# Shaping a nanobody against ribosomal protein uL24

An arginine sits in a loop among lysines on the target, large ribosomal subunit protein uL24 from candidate phyla bacteria. Beside it lie a nonpolar patch and a second lysine-bearing loop. The binder is a nanobody (VHH). Every structure and binding verdict here is computed, and none has been measured.

Target sequence: MKIKKGDLVLVIKGKDRGKTGKVVSVNRAAGTVKIGGINVAKKHIRAGRGRGKSGGIVEVALPVDAAKVMFICPHCGNKPVKLGYKITKSGSKERICRVCRSTV

Starting nanobody: QVQLQESGGGLVQPGGSLRLSCAASGSTFDDNIVGWYRQVPGKERELVATISDDGNTYFADSARGRFTISRGNAKNTVYLQMNNLKPEDTAVYYCWSFSLDGDYPNTWGQGTQVTVSS

Predicted complex (target, then binder):
Amino acid sequence: MKIKKGDLVLVIKGKDRGKTGKVVSVNRAAGTVKIGGINVAKKHIRAGRGRGKSGGIVEVALPVDAAKVMFICPHCGNKPVKLGYKITKSGSKERICRVCRSTV
Amino acid sequence: QVQLQESGGGLVQPGGSLRLSCAASGSTFDDNIVGWYRQVPGKERELVATISDDGNTYFADSARGRFTISRGNAKNTVYLQMNNLKPEDTAVYYCWSFSLDGDYPNTWGQGTQVTVSS
Repeated sequence: MKIKKGDLVLVIKGKDRGKTGKVVSVNRAAGTVKIGGINVAKKHIRAGRGRGKSGGIVEVALPVDAAKVMFICPHCGNKPVKLGYKITKSGSKERICRVCRSTV
Repeated sequence: QVQLQESGGGLVQPGGSLRLSCAASGSTFDDNIVGWYRQVPGKERELVATISDDGNTYFADSARGRFTISRGNAKNTVYLQMNNLKPEDTAVYYCWSFSLDGDYPNTWGQGTQVTVSS
């Protein structure tokens, strides 16, 4: 999976198509990401013990398949781009924007 | 390949309103994601608003609550209604269209200047 925590992404497929948000977590084994404000479910929490905590409904970001999102490159005018890799002189892999070829 | 032309920019006082229009030619928007970016000289373009063919919308924090976005009937026009304009909204505004169906997923217009000053 090429998407990392902290990436800005555009949702390109599914019910959230057209929305943009920051990746808040990645699950590499499942091939999914959670994105702030996207694919949110309402979760009932019961009243807490003591004081005035009454419970209620909170919003929780659910996983989104990483294949449904596209990286937004901050070095290319914040446009959606495809990612690639390059091999450094030391032999390690760096993630790059395929448009501007900057390490991202 | 769709070609985009913006209109509706101009000079406006703080608190005023403008409506930007973007017309597609050569093709329609079809099911593309379309929207608006803006650019202040010396800075990267920034996304302002998007709309999908399903009607999903997104607004940058700087625009949310003040701007609205809509698509025209014939799938060849998109509009950005900008209300309560502020000097920091001064920029060149670009219409943008995104499609996975091709070698060039991002298409841009030539830009229209919006200037907000007293």

Numbering runs sequentially along each chain, without an antibody scheme. Swaps are always in the binder, and each trial is compared with the baseline, the best design so far.

## 1. What do N32S, T50N, L100S and N106L do together?

N32 in CDR1 grazes target R17, and T50 in CDR2 hydrogen-bonds to the target's G18 backbone. In CDR3, L100 rests on target I12, while N106 meets target K79 and bonds to the P80 backbone.

Prediction: The modelled interface deteriorates sharply, leaving no reliable placement. Leucine's side chain cannot hydrogen-bond and serine offers little nonpolar surface, but no swap can be singled out.

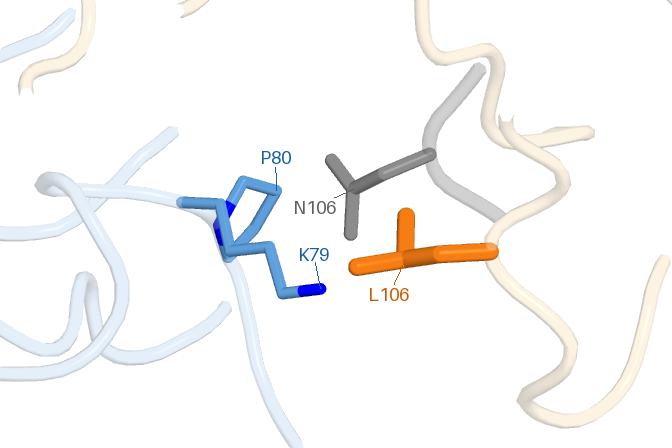
N106L near target K79 and P80, with the old side chain gray, the new one orange and target residues blue. Dashes in these pictures mark polar contacts in a single prediction; the discussion ignores those that don't recur across predictions.

## 2. How do I33V, W96F, F98I and N106Y fare?

I33 in CDR1 lies against target R17 and G18. In CDR3, W96 covers target L10 and P80, F98 spans target L10, I12, M70 and P80, and N106 meets target K79 and P80.

Prediction: Binding becomes far less likely, by the model, which cannot settle on a pose. Shrinking three nonpolar side chains may leave the patch poorly filled.

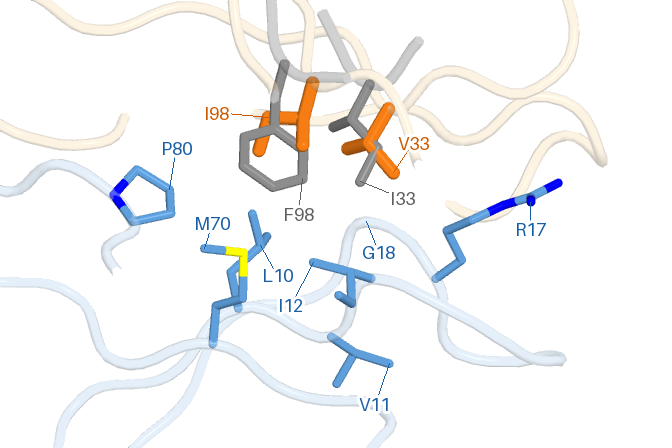
F98I and I33V with target L10, I12, R17, M70 and P80.

## 3. What follows from I33E, T50Y, N56Q and Y58Q?

I33 and T50 both meet target G18. In CDR2, N56 bonds to the target backbone at K15 and R17 and touches K19, while Y58 leans on target T20.

Prediction: Predicted affinity falls steeply, with no trustworthy pose. A partly buried glutamate or a bulky tyrosine near the target backbone could be responsible.

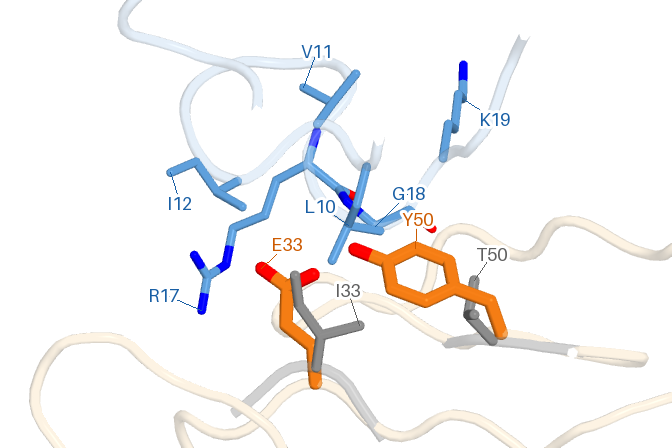
I33E and T50Y, laid onto the baseline pose, near target L10, R17 and G18.

## 4. What happens with N56A and Y58S?

These swaps shorten N56, which bonds to the target's K15 and R17 backbone, and Y58, which rests on target T20.

Prediction: The pair is predicted to impair binding. A56 only brushes target R17, and S58 touches target K19. The lost hydrogen bonds and ring contact apparently go uncompensated here.

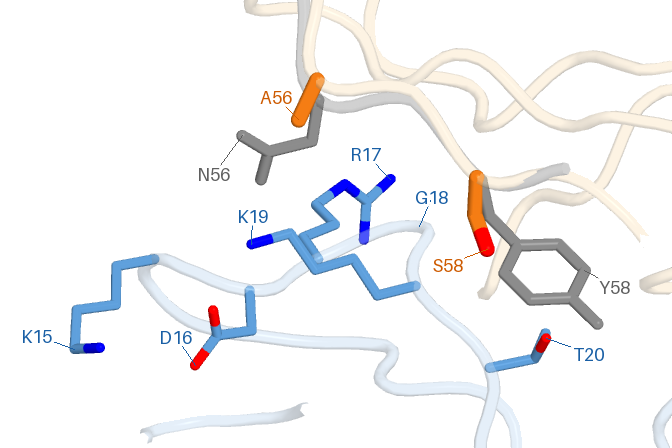
N56A and Y58S beside target K15, R17, K19 and T20.

## 5. What about S52G, D54R, N56A and Y58S?

In CDR2, S52 touches target R17 and bonds to its backbone, while D54 has no lasting contact. N56 and Y58 lie along the target from K15 to T20.

Prediction: The modelled interface improves, and all four swaps enter the baseline. S58 now bonds to the target's T20 backbone, and both it and A56 touch K19. G52 skims the target and R54 makes no steady contact. Binder I33 gains target L10, while L100 trades target I12 for M70.

Compared with trial 4, S52G, D54R or both make the difference. Glycine may let CDR2 settle so that the small residues fit.

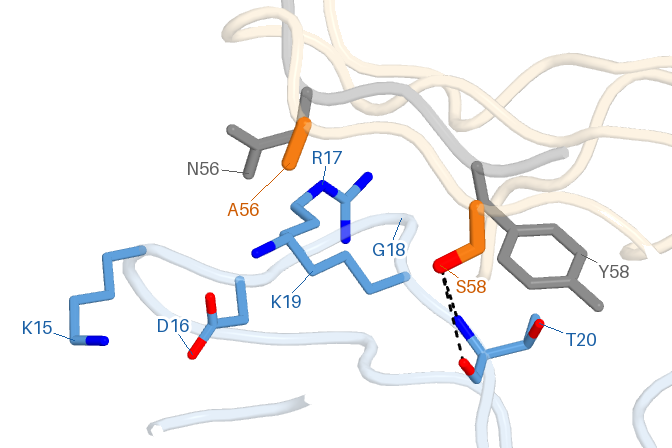
N56A and Y58S with target R17, G18, K19 and T20.

## 6. How does the complex respond to D31H, N32Y, I33M and S58D?

In CDR1, D31 bonds through its backbone to target R17, N32 grazes that arginine, and I33 touches target L10, R17 and G18. S58 bonds to the target's T20 backbone.

Prediction: The set is predicted to destabilize the complex severely, and no dependable pose emerges. Larger CDR1 side chains may crowd the site, or aspartate may disrupt the T20 bond.

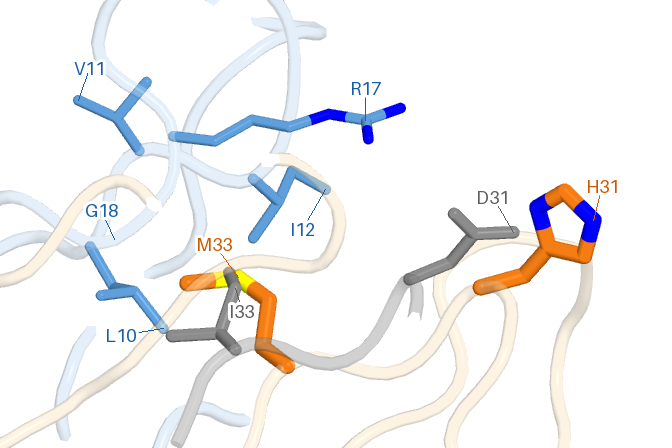
I33M and D31H near target L10, R17 and G18.

## 7. What do D31N and N106Q bring?

D31 has its backbone bond to target R17. N106 touches target K79 and bonds to the P80 backbone.

Prediction: Predicted affinity rises, and both swaps are carried forward. Q106 keeps the P80 bond but leaves K79, and N31 has no lasting contact. Binder D53 and R54 now lie against target R17, despite R54's like charge. Binder I33, W96 and L100 lose target R17, L10 and M70, respectively.

A better fit of CDR2 around the arginine may explain the gain, though neither swap is tested alone.

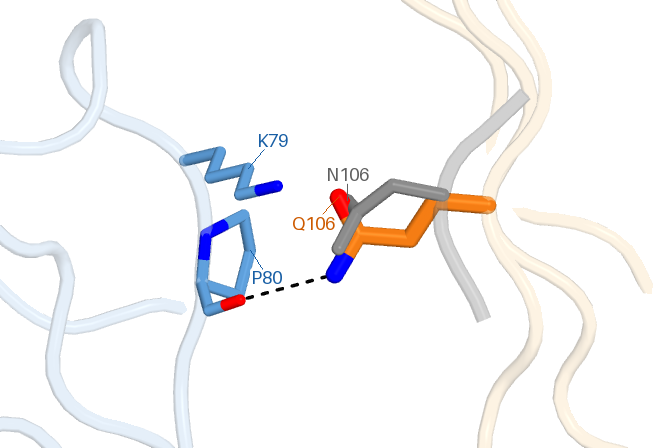
N106Q beside target K79 and P80.

## 8. Where do D30E, A56N, S58F and Q106N lead?

D30 in CDR1 has no steady partner. A56 touches target K19, S58 bonds to the target's T20 backbone, and Q106 bonds to that of P80.

Prediction: The model finds this variant much less likely to bind and cannot place it reliably. Two swaps restore starting residues, which may no longer suit the altered loops, while phenylalanine lacks serine's hydroxyl.

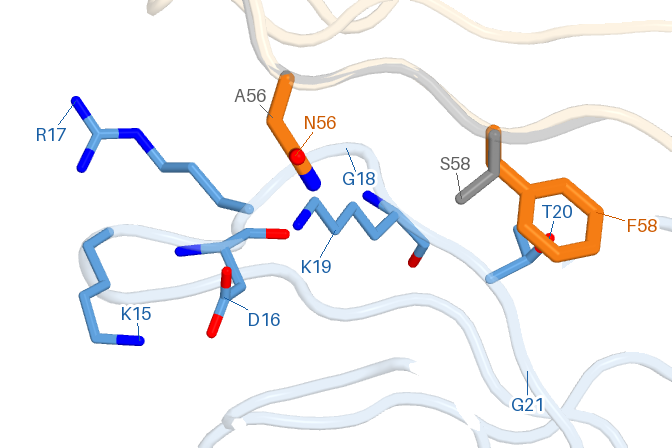
A56N and S58F, laid onto the baseline pose, near target K15, K19 and T20.

## 9. What is the effect of D53T and L100V?

D53 in CDR2 forms a salt bridge with target R17, and L100 contacts target I12.

Prediction: The swaps are predicted to impair binding greatly. T53 still touches R17 but has no charge to pair with it, and V100 moves from I12 to R17. Binder D103 gains a salt bridge to target K82, which apparently cannot offset these losses.

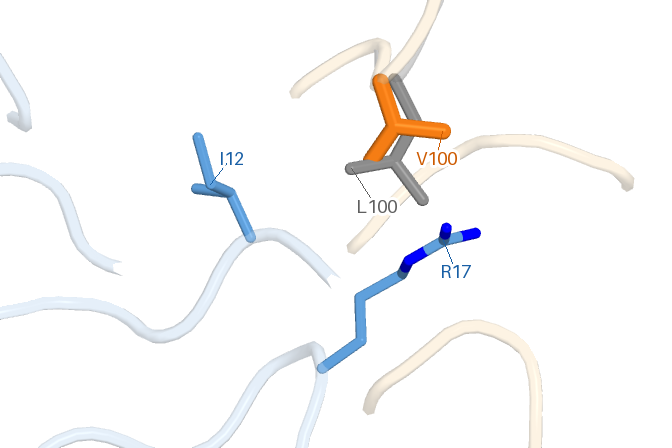
L100V with target I12 and R17.

## 10. How do F98Q and Y104F play out?

F98 covers target L10, I12, M70 and P80. Y104, also in CDR3, rests on target I12.

Prediction: The modelled interface deteriorates. F104 keeps the I12 contact, but Q98 only skims L10 and P80. Losing a broad ring from this nonpolar patch is the likelier cause.

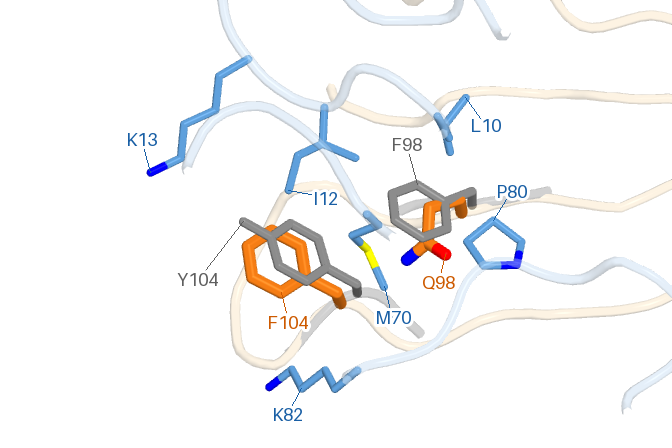
F98Q and Y104F with target L10, I12, M70 and P80.

## 11. What comes of R54N and S58F?

R54 lies against target R17. S58 touches target K19 and T20 and bonds to the T20 backbone.

Prediction: Predicted affinity falls. N54 stays on R17 and adds a bond to the target's K15 backbone. F58 touches K19 and T20 without the hydrogen bond, and binder A56 loses K19. The missing hydroxyl may outweigh the relief of charge repulsion.

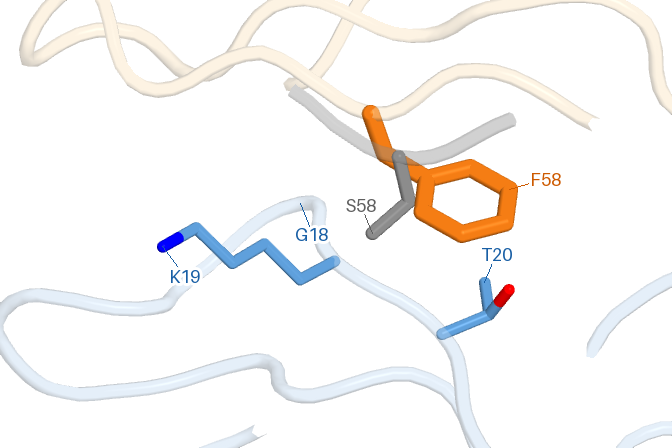
S58F beside target G18, K19 and T20.

## 12. How does CDR3 take F98T, L100V, D103G and Y104L?

F98, L100 and Y104 all meet target I12, with F98 spanning the wider patch. D103 brushes target K82.

Prediction: A large destabilization is predicted, with no credible pose. Every side chain gets smaller, which probably strips away too much nonpolar cover.

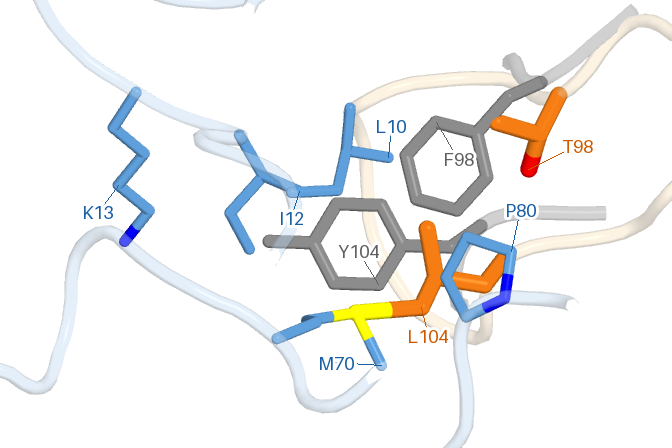
F98T and Y104L near target L10, I12, M70 and P80.

## 13. What do D53S, R54D, T57L and Y104F change?

D53 pairs with target R17, and R54 lies against it. T57 in CDR2 grazes target K19, and Y104 touches target I12.

Prediction: By the model, binding is far less likely. Yet S53 hydrogen-bonds to R17, D54 takes over the salt bridge, and L57 and F104 keep the old contacts. The contacts do not explain so large a drop, though the acid's exact position may matter.

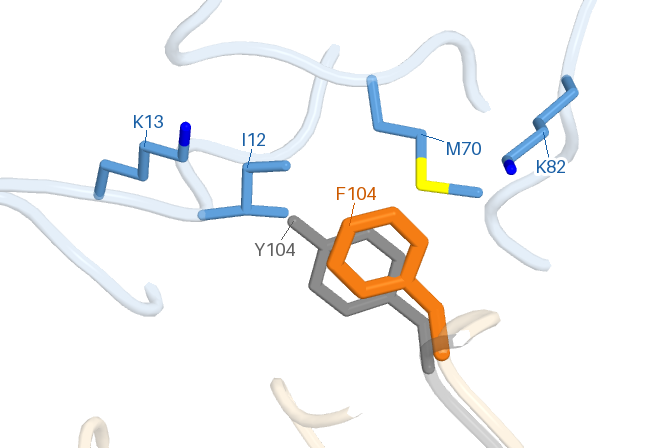
Y104F with target I12, K13, M70 and K82.

## 14. What results from I33Y, F98W, L100E and Y104T?

I33 touches target L10 and G18. F98, L100 and Y104 gather around target I12.

Prediction: The modelled interface deteriorates badly, and the pose becomes uncertain. Larger rings may overfill the patch, while glutamate and threonine are poorer partners for isoleucine.

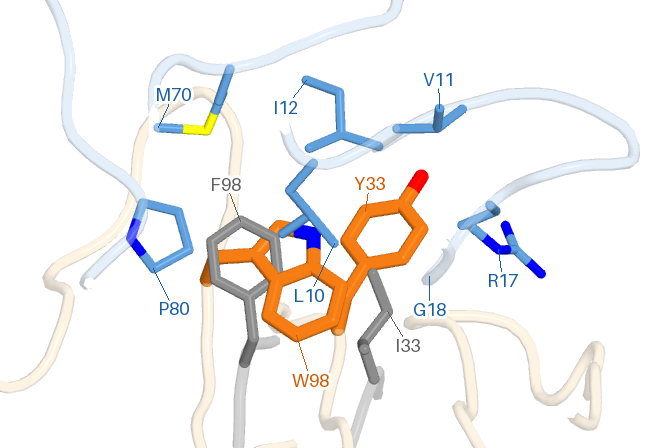
F98W and I33Y near target L10, I12, G18, M70 and P80.

## 15. How do T50K, D53E, L100F and Q106W work out?

T50 and Q106 bond to the target backbone at G18 and P80, respectively. D53 pairs with target R17, and L100 touches target I12.

Prediction: Predicted affinity drops steeply, and the pose shifts. E53 keeps the salt bridge, F100 touches I12 and R17, and W106 meets target K79 and V99. Both backbone bonds vanish, and binder Y37 slips from target N78 to G77. The added bulk plausibly pushes the binder out of register.

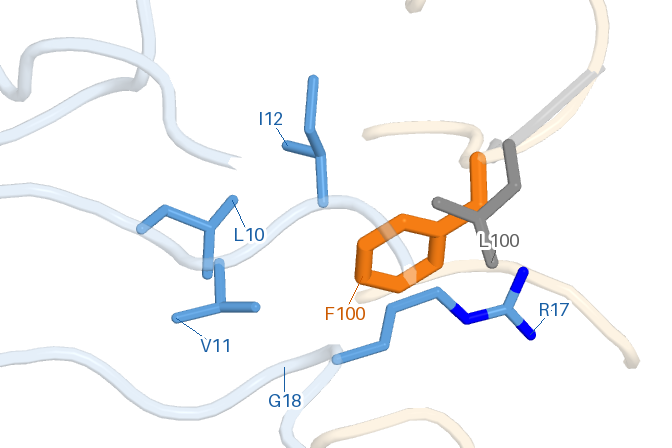
L100F beside target L10, I12 and R17.

## 16. What about G52A, R54G, A56R and F98L?

G52 skims target R17 and G18, R54 lies against R17, and A56 touches target K19. F98 spans the nonpolar patch.

Prediction: The set is predicted to impair binding severely. A52 touches R17 and R56 bonds to the target's K15 backbone, but G54 loses contact and binder S58 loses its bond to target T20. L98 only brushes the patch. Thinner cover there and a displaced CDR2 may both contribute.

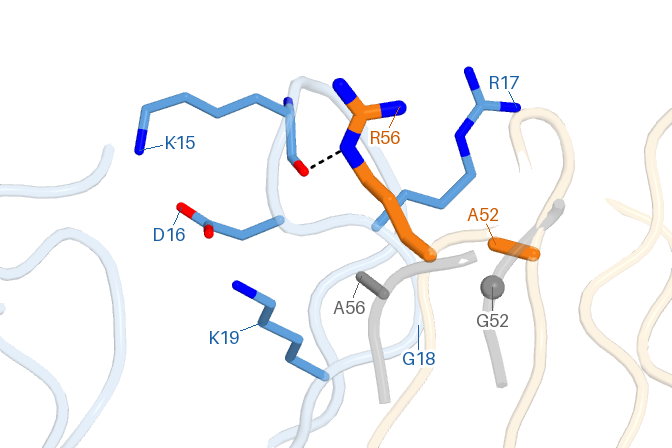
A56R and G52A with target K15, R17, G18 and K19.

## 17. What happens under I33S, R54K, T57S and Y104K?

I33 contacts target L10 and G18, and Y104 target I12. R54 lies against target R17, while T57 grazes target K19.

Prediction: The variant is much less likely to bind, by the model, and has no convincing pose. It probably suffers from lost nonpolar surface and extra positive charge facing a basic target.

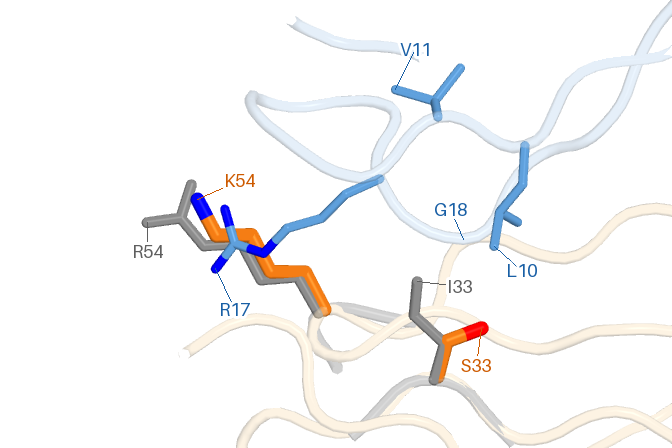
I33S and R54K, laid onto the baseline pose, near target L10, R17 and G18.

## 18. What is the outcome of I33T and D53E?

I33 rests on target L10 and G18, and D53 forms the salt bridge with target R17.

Prediction: Together they are predicted to destabilize the complex greatly. E53 keeps the bridge, but T33 loses L10 and binder R54 leaves R17. The more polar threonine or the longer acid could each spoil the fit.

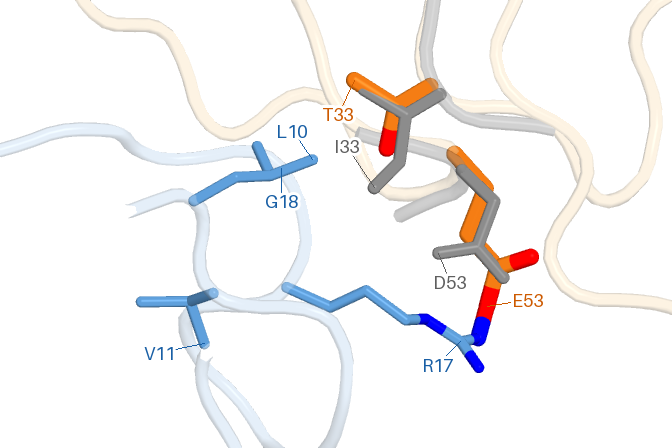
I33T and D53E with target L10, R17 and G18.

## 19. How do T50E, R54E, A56D and W96M fare?

T50 bonds to the target's G18 backbone, R54 and A56 touch target R17 and K19, and W96 rests on target P80.

Prediction: Predicted affinity falls sharply, and no pose can be trusted. Acids might seem to suit a basic target, but these may face backbone carbonyls or repel one another. The tryptophan ring is lost too.

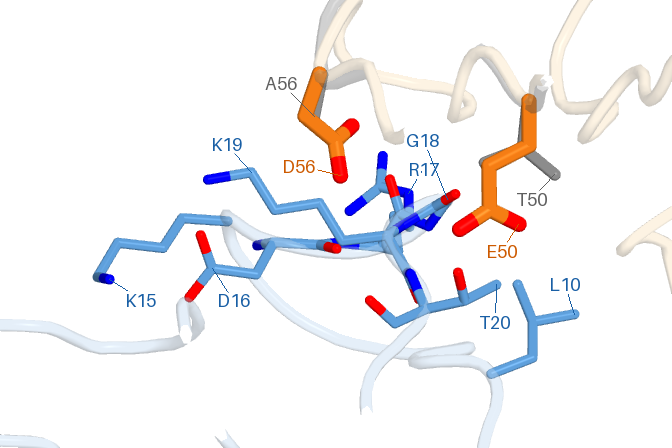
T50E and A56D, laid onto the baseline pose, near target R17, G18 and K19.

## The resulting design

The best design is that of trial 7, carrying D31N, S52G, D54R, N56A, Y58S and N106Q. Its interface is confidently modelled, and it is predicted to bind far better than the start.

Final nanobody: QVQLQESGGGLVQPGGSLRLSCAASGSTFDNNIVGWYRQVPGKERELVATIGDRGATSFADSARGRFTISRGNAKNTVYLQMNNLKPEDTAVYYCWSFSLDGDYPQTWGQGTQVTVSS

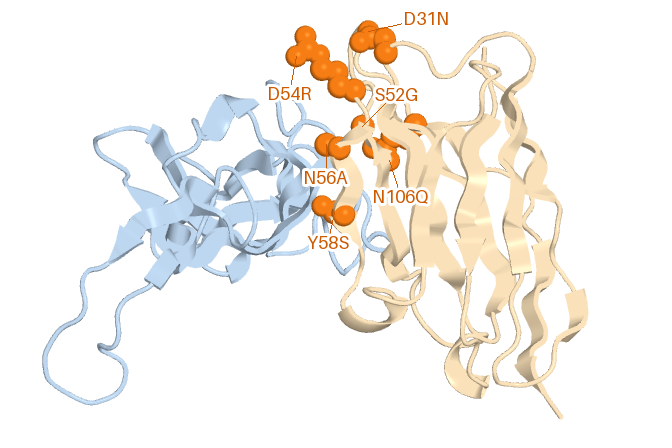
The whole final complex, with the target pale blue, the binder pale orange and side chains that differ from the start as orange spheres.

## What this target wants

Because swaps come in groups, these preferences are inferences. The predictions favor nonpolar cover over target L10, I12, M70 and P80, centred on binder F98 and supported by I33, W96, L100 and Y104.

At target R17 they favor aspartate at binder position 53, since every variant replacing it fares far worse, even with a salt bridge intact. Along target R17 to T20 they favor a compact CDR2: G52, A56 and S58, in company with R54.

They also favor keeping hydrogen bonds to the target backbone, from binder T50 to G18, S58 to T20 and Q106 to P80. Framework residues Y37, E44 and R45 hold the target's G77 and N78, and W108 meets K79, though none of these is varied.

The predictions argue against shrinking or charging the nonpolar side chains, adding bulk at binder positions 50, 56 and 58, and adding acids merely because the target is basic.